Mutating a nanobody against a bacterial glutaredoxin domain-containing protein

The starting design is a nanobody with this sequence: QVQLVESGGGLVQAGGSLRLSCAASGYTYDIFIIGWFRQAPGKEREGVAAMFLRIDETLYADSVKGRFTISRDKGKNTVYLQMDSLKPEDTATYYCAAEILSPDEEDYIQWGQGTQVTVSS

Its target is a bacterial glutaredoxin domain-containing protein, or possibly one domain of it: MVYLLFTYPNCPNCESLKDSLSSRGIEYEELDLTRKESRQRIREFLQVLKRDESGGIILPTLIIKEGEEVKAVLNSREEFEQWWPSKE

Here is the predicted structure of the unmutated complex.
């Protein structure tokens, strides 16, 4: 399982989700979208990203994948904690 | 699809001011960064100023810091470049550009058509 976390600065929801991942000893790659490399990386997932009512990408976004398969697209600590018991 | 239209260019004397506007339309929710580039004849296009729309953070080229200010009007999806203390070396075509986070990769960066700024001595 590979964990990719797309974030931005001054994001309390990002910090809350990081806390949940770290408390479980989960190794994840943080991809701050103020960095060009992170913006290039997120483009791989544009077809699966969730968007709000205005059409904007919901952030943070946690991509959980195995090989080429996206297993989950999660936008909050609450969503991640609901997903975690059902993982392989 | 995002469309960008620049306006506000013109001829001004050194030390003067101009205000450029960039009106964005279409799927503007896909815009993550919008900013200004410039290109003088025979030179490479260079970044001038940019804004991260989600967090209102700004970046400036060193050559324009303290003289140029980027801002936005959320109500009209318009981004501005206030250019003060203009110098002859600021003469260039100024382009608005946006980095797009769209499902379609073909429209990764959208460019406006450009507006001319000429600063005379």
């Amino acid at each position: 399982m590979v964990y990719l976390l797309f974030t931005y600065p001054n994001c309390p929801n990002c910090e809350s989700l990081k806390d949940s991942l770290s408390s479980r000893g989960i190794e994840y790659e943080e991809l701050d979208l103020t960095r060009k490399e992170s913006r290039q990386r997120i483009r791989e997932f544009l077809q699966v990203l969730k968007r709000d009512e205005s059409g904007g990408i919901i952030l943070p976004t946690l991509i959980i994948k195995e090989g080429e398969e996206v297993k989950a697209v999660l936008n909050s600590r609450e969503e991640f904690e609901q997903w975690w018991p059902s993982k392989e | 699809q995002v469309q960008l239209v620049e306006s506000g260019g013109g001829l001004v004397q050194a030390g003067g001011s101009l205000r450029l506007s960039c009106a964005a339309s279409g799927y503007t929710y896909d815009i993550f960064i919008i900013g200004w580039f410039r290109q003088a004849p025979g030179k490479e296009r260079e970044g001038v100023a940019a804004m991260f729309l989600r967090i209102d953070e700004t970046l400036y080229a060193d050559s324009v810091k303290g003289r140029f200010t980027i801002s936005r009007d959320k109500g009209k999806n318009t981004v501005y470049l206030q250019m003060d203390s203009l110098k002859p070396e600021d003469t260039a075509t100024y382009y608005c550009a946006a980095e797009i986070l769209s499902p379609d990769e073909e429209d990764y960066i959208q460019w406006g058509q450009g507006t001319q700024v000429t600063v005379s001595s």

Numbering runs sequentially along each chain, and residues belong to the binder unless marked as the target's. All structures and changes in binding here are computed predictions, with nothing measured.

All three binding loops meet the target. In CDR1, Tyr29 rests on target Ser54 and Gly55, Asp30 forms a salt bridge with target Arg51, and Phe32 and Ile33 lie against target Arg39. In CDR2, Phe52 and Ile55 meet target Thr34 and Tyr8 respectively, while Arg54 hydrogen-bonds to the backbone of target Ile57. In CDR3, Glu99 pairs with target Arg39, Tyr108 leans on target Arg43, and the backbone bonds to target Arg43 and Arg51.

1. What do E57Y in CDR2 and Y108H in CDR3 do to the starting design? Result: Predicted affinity increases, and this candidate becomes the running best. Glu57 only grazes target Asn10, whereas Tyr57 lies against target Pro9 and Thr34, whose nonpolar surfaces suit a ring. His108 makes less contact with target Arg43 than the tyrosine does. The new packing at position 57 is the likelier source of the gain, though neither mutation is tested alone.

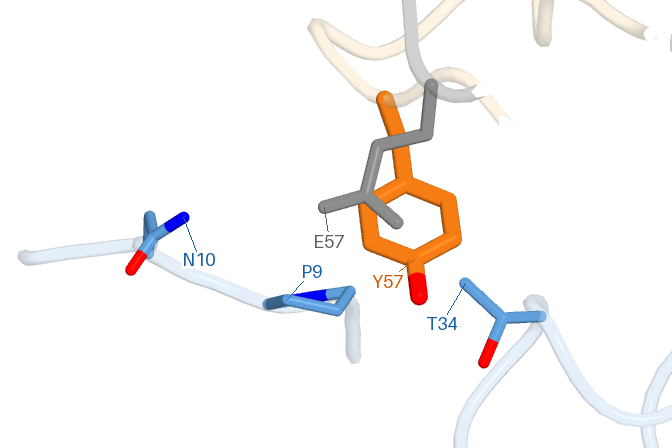
E57Y beside target Pro9, Asn10 and Thr34, with the old side chain gray, the new one orange and target residues blue. Dashes in these pictures mark polar contacts in a single prediction; a bond that most other predictions lack is treated as absent in the text.

2. What follows from S102G and D104Y, both in CDR3? Result: Predicted affinity increases, and both mutations are carried forward. Position 102 only brushes the target before and after, and neither residue at 104 holds a contact, so their own contacts do not explain the gain. Elsewhere, the Leu101 backbone bonds to target Arg51 and His108 settles against target Arg43, perhaps because glycine lets the loop adjust.

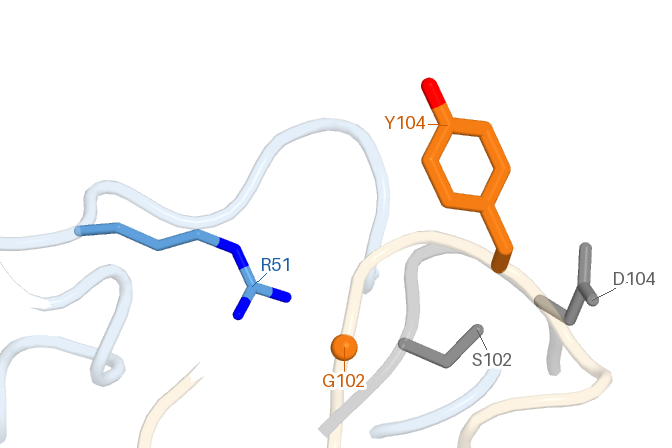
S102G and D104Y near target Arg51, with the old binder laid onto the new pose.

3. How does a candidate with D30S in CDR1 and Y57F in CDR2 compare? Result: Predicted affinity is essentially unchanged, and the running best stays. Ser30 loses the backbone hydrogen bond that Asp30 now makes with target Ser54, while Phe57 covers target Pro9 and Thr34 as tyrosine does. This suggests that the ring matters more than its hydroxyl.

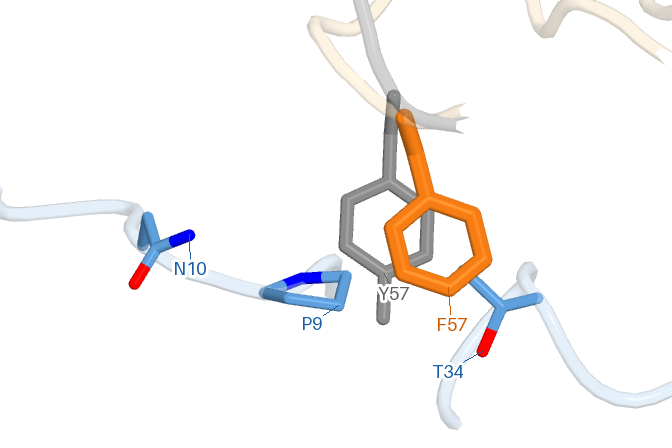
Y57F with target Pro9, Asn10 and Thr34.

4. What happens when CDR3 takes P103V and H108D? Result: The pair decreases predicted affinity and is dropped. Pro103 skims target Leu46, Gln47 and Arg51, while Val103 only skims target Arg43. Asp108 gives up the histidine's contact with that arginine, and Leu101 loses its backbone bond to target Arg51. Although opposite in charge to arginine, the short aspartate forms no salt bridge.

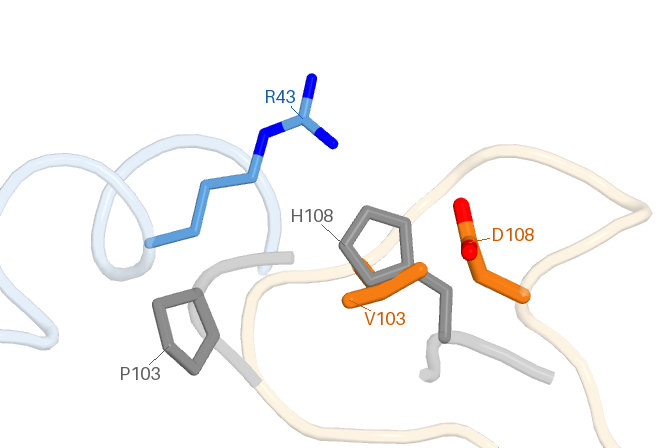
P103V and H108D near target Arg43, with the old binder laid onto the new pose.

5. What is the effect of D30G with P103L? Result: Predicted affinity decreases, so neither is kept. Gly30 loses the backbone bond to target Ser54, while Leu103 gains packing against target Arg51 and a backbone bond to target Gln47. These contacts do not readily explain the decrease, though glycine may loosen CDR1.

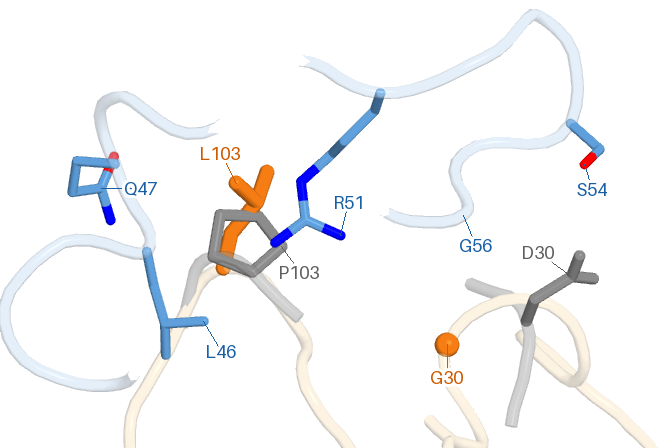
P103L and D30G among target Leu46, Gln47, Arg51, Ser54 and Gly56.

6. How do I33V in CDR1 and P103A in CDR3 fare? Result: Predicted affinity increases, making this the running best. Val33 has less contact with target Arg39 than isoleucine, but Ala103 replaces the proline's glancing contacts with a backbone hydrogen bond to target Arg43. Tyr29, Asp30 and Leu101 gain packing against target Ser54, Gly56 and Arg39 respectively, while other contacts go, including a salt bridge from Arg54 to target Asp52. Removing proline's rigid ring may let CDR3 settle differently, but the two effects cannot be separated.

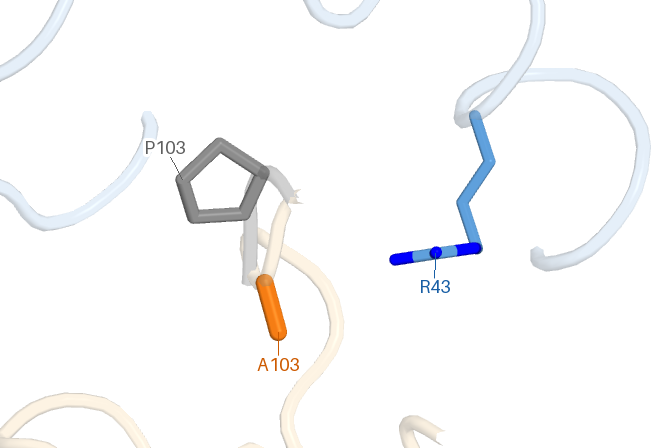
P103A beside target Arg43, with the old binder laid onto the new pose.

7. What comes of I55T in CDR2 and E99R in CDR3? Result: Predicted affinity decreases sharply, and the candidate is set aside. In the running best, Ile55 lies against target Tyr8 and Glu99 forms a salt bridge with target Arg39. The candidate cannot be placed reliably on the target, so its contacts are unknown. Repulsion between Arg99 and target Arg39 is a plausible cause, and threonine also offers less nonpolar surface.

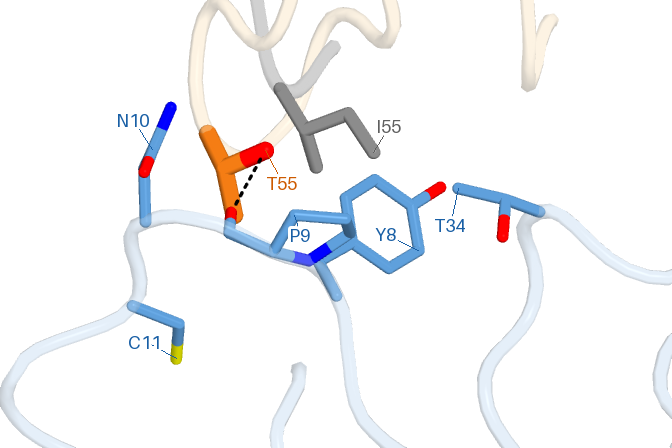
I55T with target Tyr8, Pro9, Asn10, Cys11 and Thr34.

8. Where do Y29F in CDR1 and L101P in CDR3 lead? Result: There is a large decrease in predicted affinity, and the running best stands. Leu101 nestles among target Arg39, Ile42 and Arg43, all helical residues, and bonds to the last through its backbone. Pro101 keeps only the packing against target Arg43. The binder shifts, and Phe29 merely brushes target Ser54 and Gly55, where tyrosine rests. Proline probably lacks the reach and backbone freedom needed here, although the missing hydroxyl at 29 may contribute.

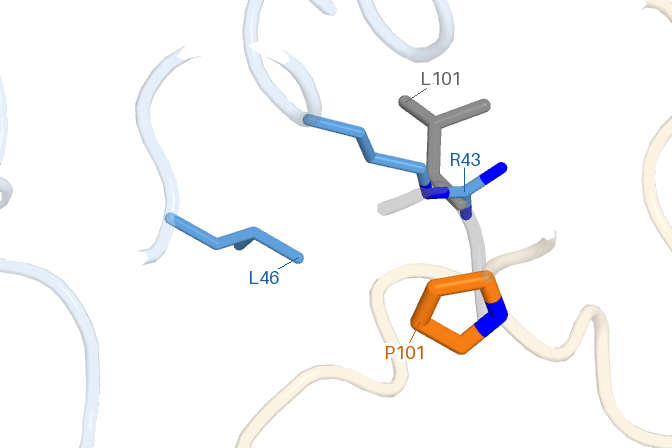
L101P near target Arg43 and Leu46, with the old binder laid onto the new pose.

9. What changes with Y57S in CDR2 and E105D in CDR3? Result: Predicted affinity decreases, and both are discarded. Ser57 loses the ring's contacts with target Pro9 and Thr34, and Asp105 lacks the backbone bond that Glu105 makes to target Arg43. Each shorter residue gives up an interaction, so either could be responsible.

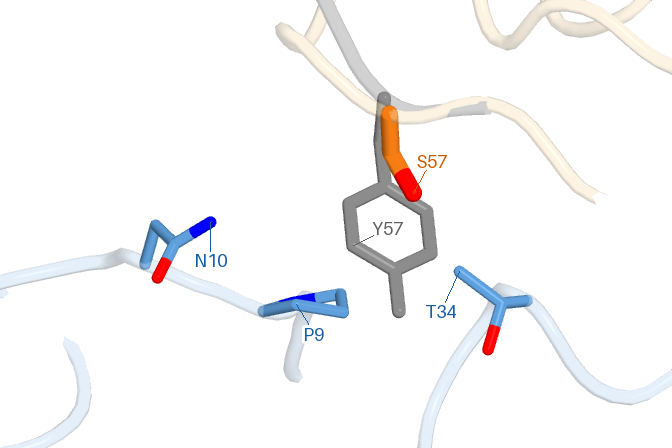
Y57S beside target Pro9, Asn10 and Thr34.

10. How does exchanging two rings, Y29H and Y57W, turn out? Result: The exchange decreases predicted affinity and is not kept. His29 stays against target Ser54 and Gly55 and adds a hydrogen bond to that serine's backbone, while Trp57 still covers target Pro9 and Thr34. The local contacts leave the decrease unexplained. Farther away, salt bridges appear, but Asp30, Leu101 and Tyr104 each lose some packing.

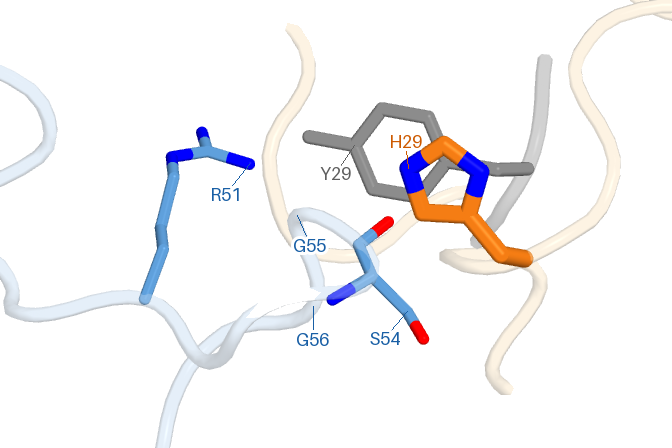
Y29H with target Arg51, Ser54, Gly55 and Gly56.

11. What does pairing D30S with Y57R do? Result: Predicted affinity decreases steeply, leaving the running best in place. Ser30 loses the aspartate's contact with target Gly56, and Arg57 keeps target Pro9 but loses target Thr34. Leu101 also lets go of target Ile42 and Arg43. Since D30S is tolerated alongside Phe57 in candidate 3, arginine is the likelier cause, though that comparison involves an earlier design.

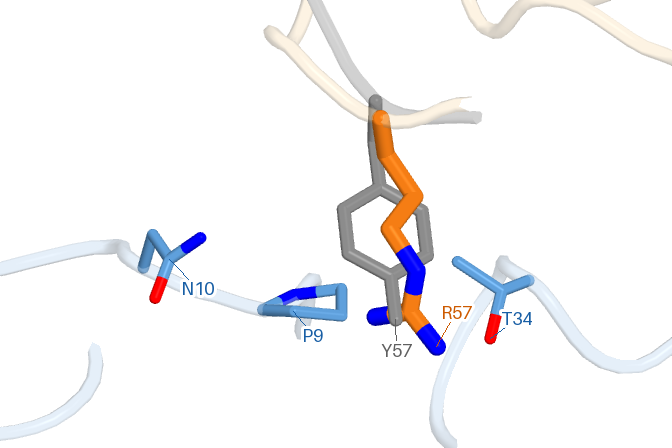
Y57R near target Pro9, Asn10 and Thr34.

12. How does the design respond to F32Y in CDR1 and G102D in CDR3? Result: The candidate is rejected with a large decrease in predicted affinity. Phe32 fits against target Leu33, Arg39 and Leu59, and Tyr32 loses the last of these. Asp102 trades the glycine's backbone bond to target Arg51 for a salt bridge, while neighboring Ala103 and Tyr104 lose hydrogen bonds. A hydroxyl may sit poorly among the leucines, and a side chain at 102 may disturb the loop.

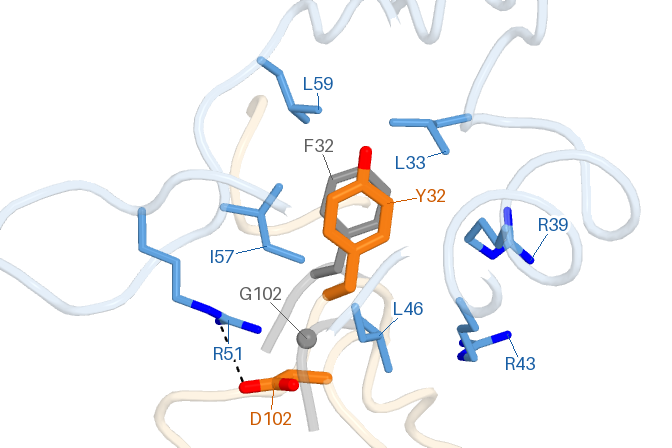
F32Y and G102D among target Leu33, Arg39, Arg43, Arg51 and Leu59.

13. What about the adjacent mutations G102R and A103P? Result: Predicted affinity decreases greatly, and neither is retained. The backbone bonds from Gly102 to target Arg51 and from Ala103 to target Arg43 both disappear. Arg102 only grazes target Arg43 and Leu46, and Pro103 rests against target Leu46 and Gln47. Added positive charge near the target's arginines and a stiffer loop are both plausible costs.

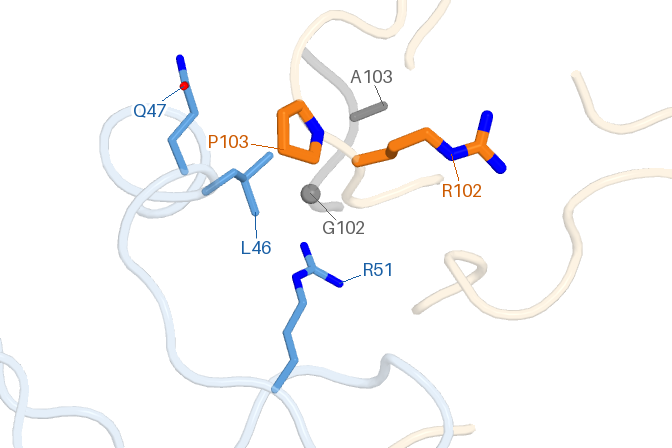
A103P and G102R near target Leu46, Gln47 and Arg51, with the old binder laid onto the new pose.

14. What do F52I in CDR2 and E99I in CDR3 bring? Result: They bring a steep decrease in predicted affinity and are dropped. In the running best, Phe52 covers target Thr34 and Glu99 pairs with target Arg39, but the candidate's placement is too uncertain to assign contacts. Isoleucine cannot form that salt bridge. Together with candidate 7, this points to Glu99 as an anchor, although both candidates carry a second mutation.

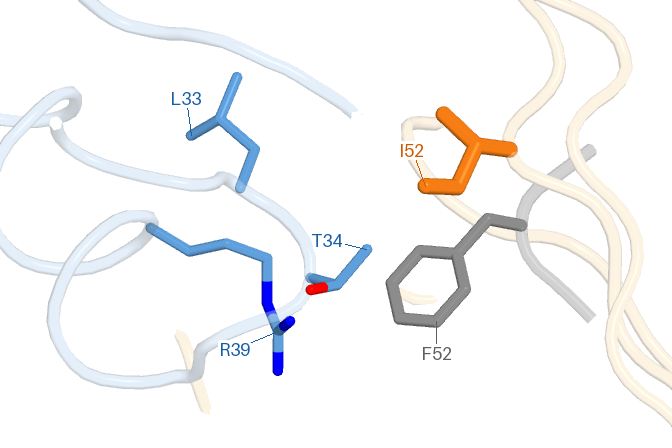
F52I with target Leu33, Thr34 and Arg39.

15. What happens when CDR2 takes R54L and I55S? Result: Predicted affinity decreases sharply, so the running best holds. Leu54 touches target Leu59, but its side chain cannot donate the hydrogen bond that arginine gives to the backbone of target Ile57. Ser55 still meets target Tyr8, with less nonpolar surface than isoleucine. The lost bond and the smaller side chain may both contribute.

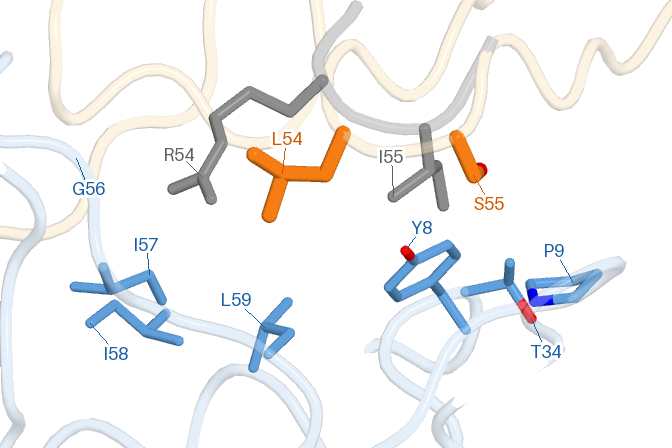
R54L and I55S among target Tyr8, Pro9, Thr34, Ile57 and Leu59.

16. How do F32G in CDR1 and L59A in CDR2 compare with the running best? Result: The decrease in predicted affinity is large, and both are left behind. Gly32 loses all of the ring's contacts with target Leu33, Arg39 and Leu59. The binder's own Leu59 only skims target Thr34, and alanine loses even that. Removal of the phenylalanine ring therefore seems the greater cost.

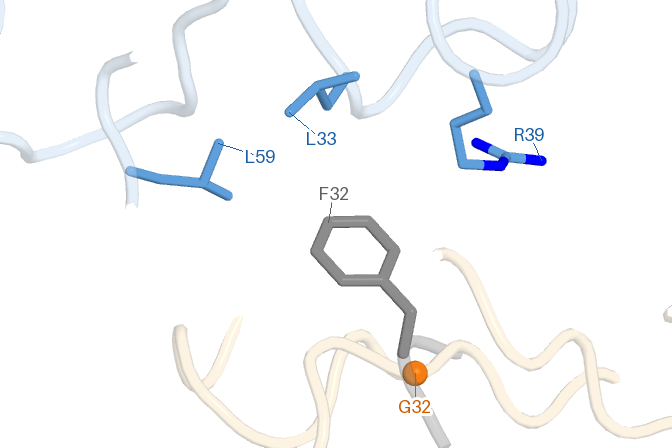
F32G beside target Leu33, Arg39 and Leu59.

17. What follows from A103I and Y104F in CDR3? Result: Predicted affinity decreases, and the pair is not adopted. Ile103 brushes target Arg43 and Leu46 without the alanine's backbone bond. Tyr104 now lies against target Leu46, Gln47 and Arg51 and hydrogen-bonds to that arginine, whereas Phe104 keeps only the leucine and glutamine contacts. Either the bulk at 103 or the missing hydroxyl could account for the decrease.

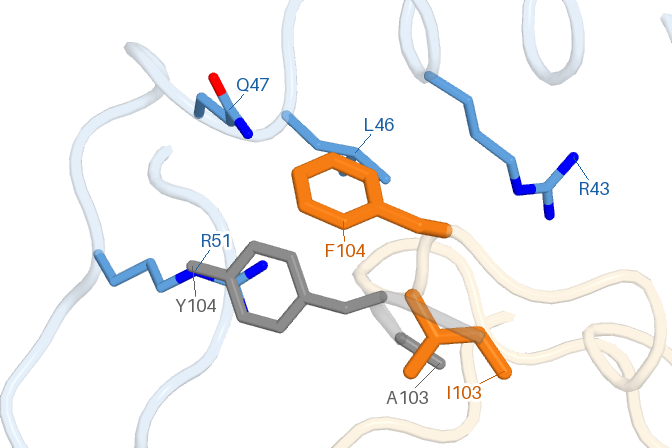
Y104F and A103I with target Arg43, Leu46, Gln47 and Arg51.

18. What is the effect of Y29R in CDR1 with I55V in CDR2? Result: This pair decreases predicted affinity and is set aside. Arg29 keeps the tyrosine's contact with target Ser54 and bonds to its backbone, but no longer covers target Gly55. Val55 meets target Tyr8 as isoleucine does. Asp30, Leu101 and Tyr104 lose packing as in candidate 10, which may outweigh the new polar contacts.

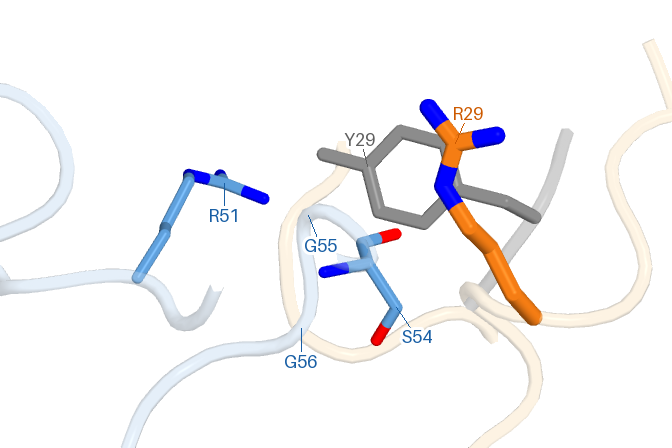
Y29R near target Arg51, Ser54, Gly55 and Gly56.

The best design overall is candidate 6, which carries I33V, E57Y, S102G, P103A, D104Y and Y108H. Its predicted affinity is far higher than the starting design's, and its interface is modelled with confidence.

Its sequence is: QVQLVESGGGLVQAGGSLRLSCAASGYTYDIFVIGWFRQAPGKEREGVAAMFLRIDYTLYADSVKGRFTISRDKGKNTVYLQMDSLKPEDTATYYCAAEILGAYEEDHIQWGQGTQVTVSS

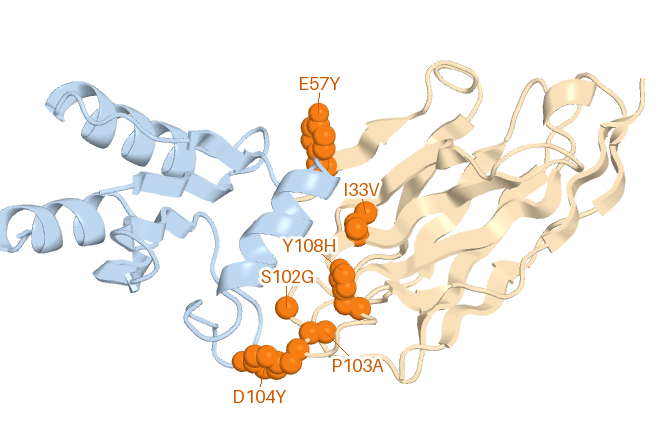
The whole final complex, with the target pale blue, the binder pale orange and the side chains that differ from the start as orange spheres.

What does this target want from a binder? Because the mutations come in pairs, the preferences at single positions are inferences. Along the target's helical face, the predictions favor glutamate at binder position 99 to pair with target Arg39, and leucine at 101 to fit among target Arg39, Ile42 and Arg43. They favor small residues next, Gly102 and Ala103, whose backbones bond to target Arg51 and Arg43, followed by Tyr104 for both packing and a hydrogen bond. Glu105 and His108 add further contact with target Arg43.

In the other loops, the predictions favor Phe32 against target Leu33 and Leu59, tyrosine or phenylalanine at 57 over target Pro9 and Thr34, and Tyr29 over target Ser54 and Gly55. They also favor keeping nonpolar Phe52 and Ile55, with Arg54 as a hydrogen-bond donor to the target backbone.

They disfavor losing the acid at 99, proline at 101, charged residues at 102 or 57, anything bulkier than alanine at 103, and removing the rings at 32 or 57. An added salt bridge or hydrogen bond is a poor guide on its own, since several candidates gain one while losing packing elsewhere, and their predicted affinity decreases.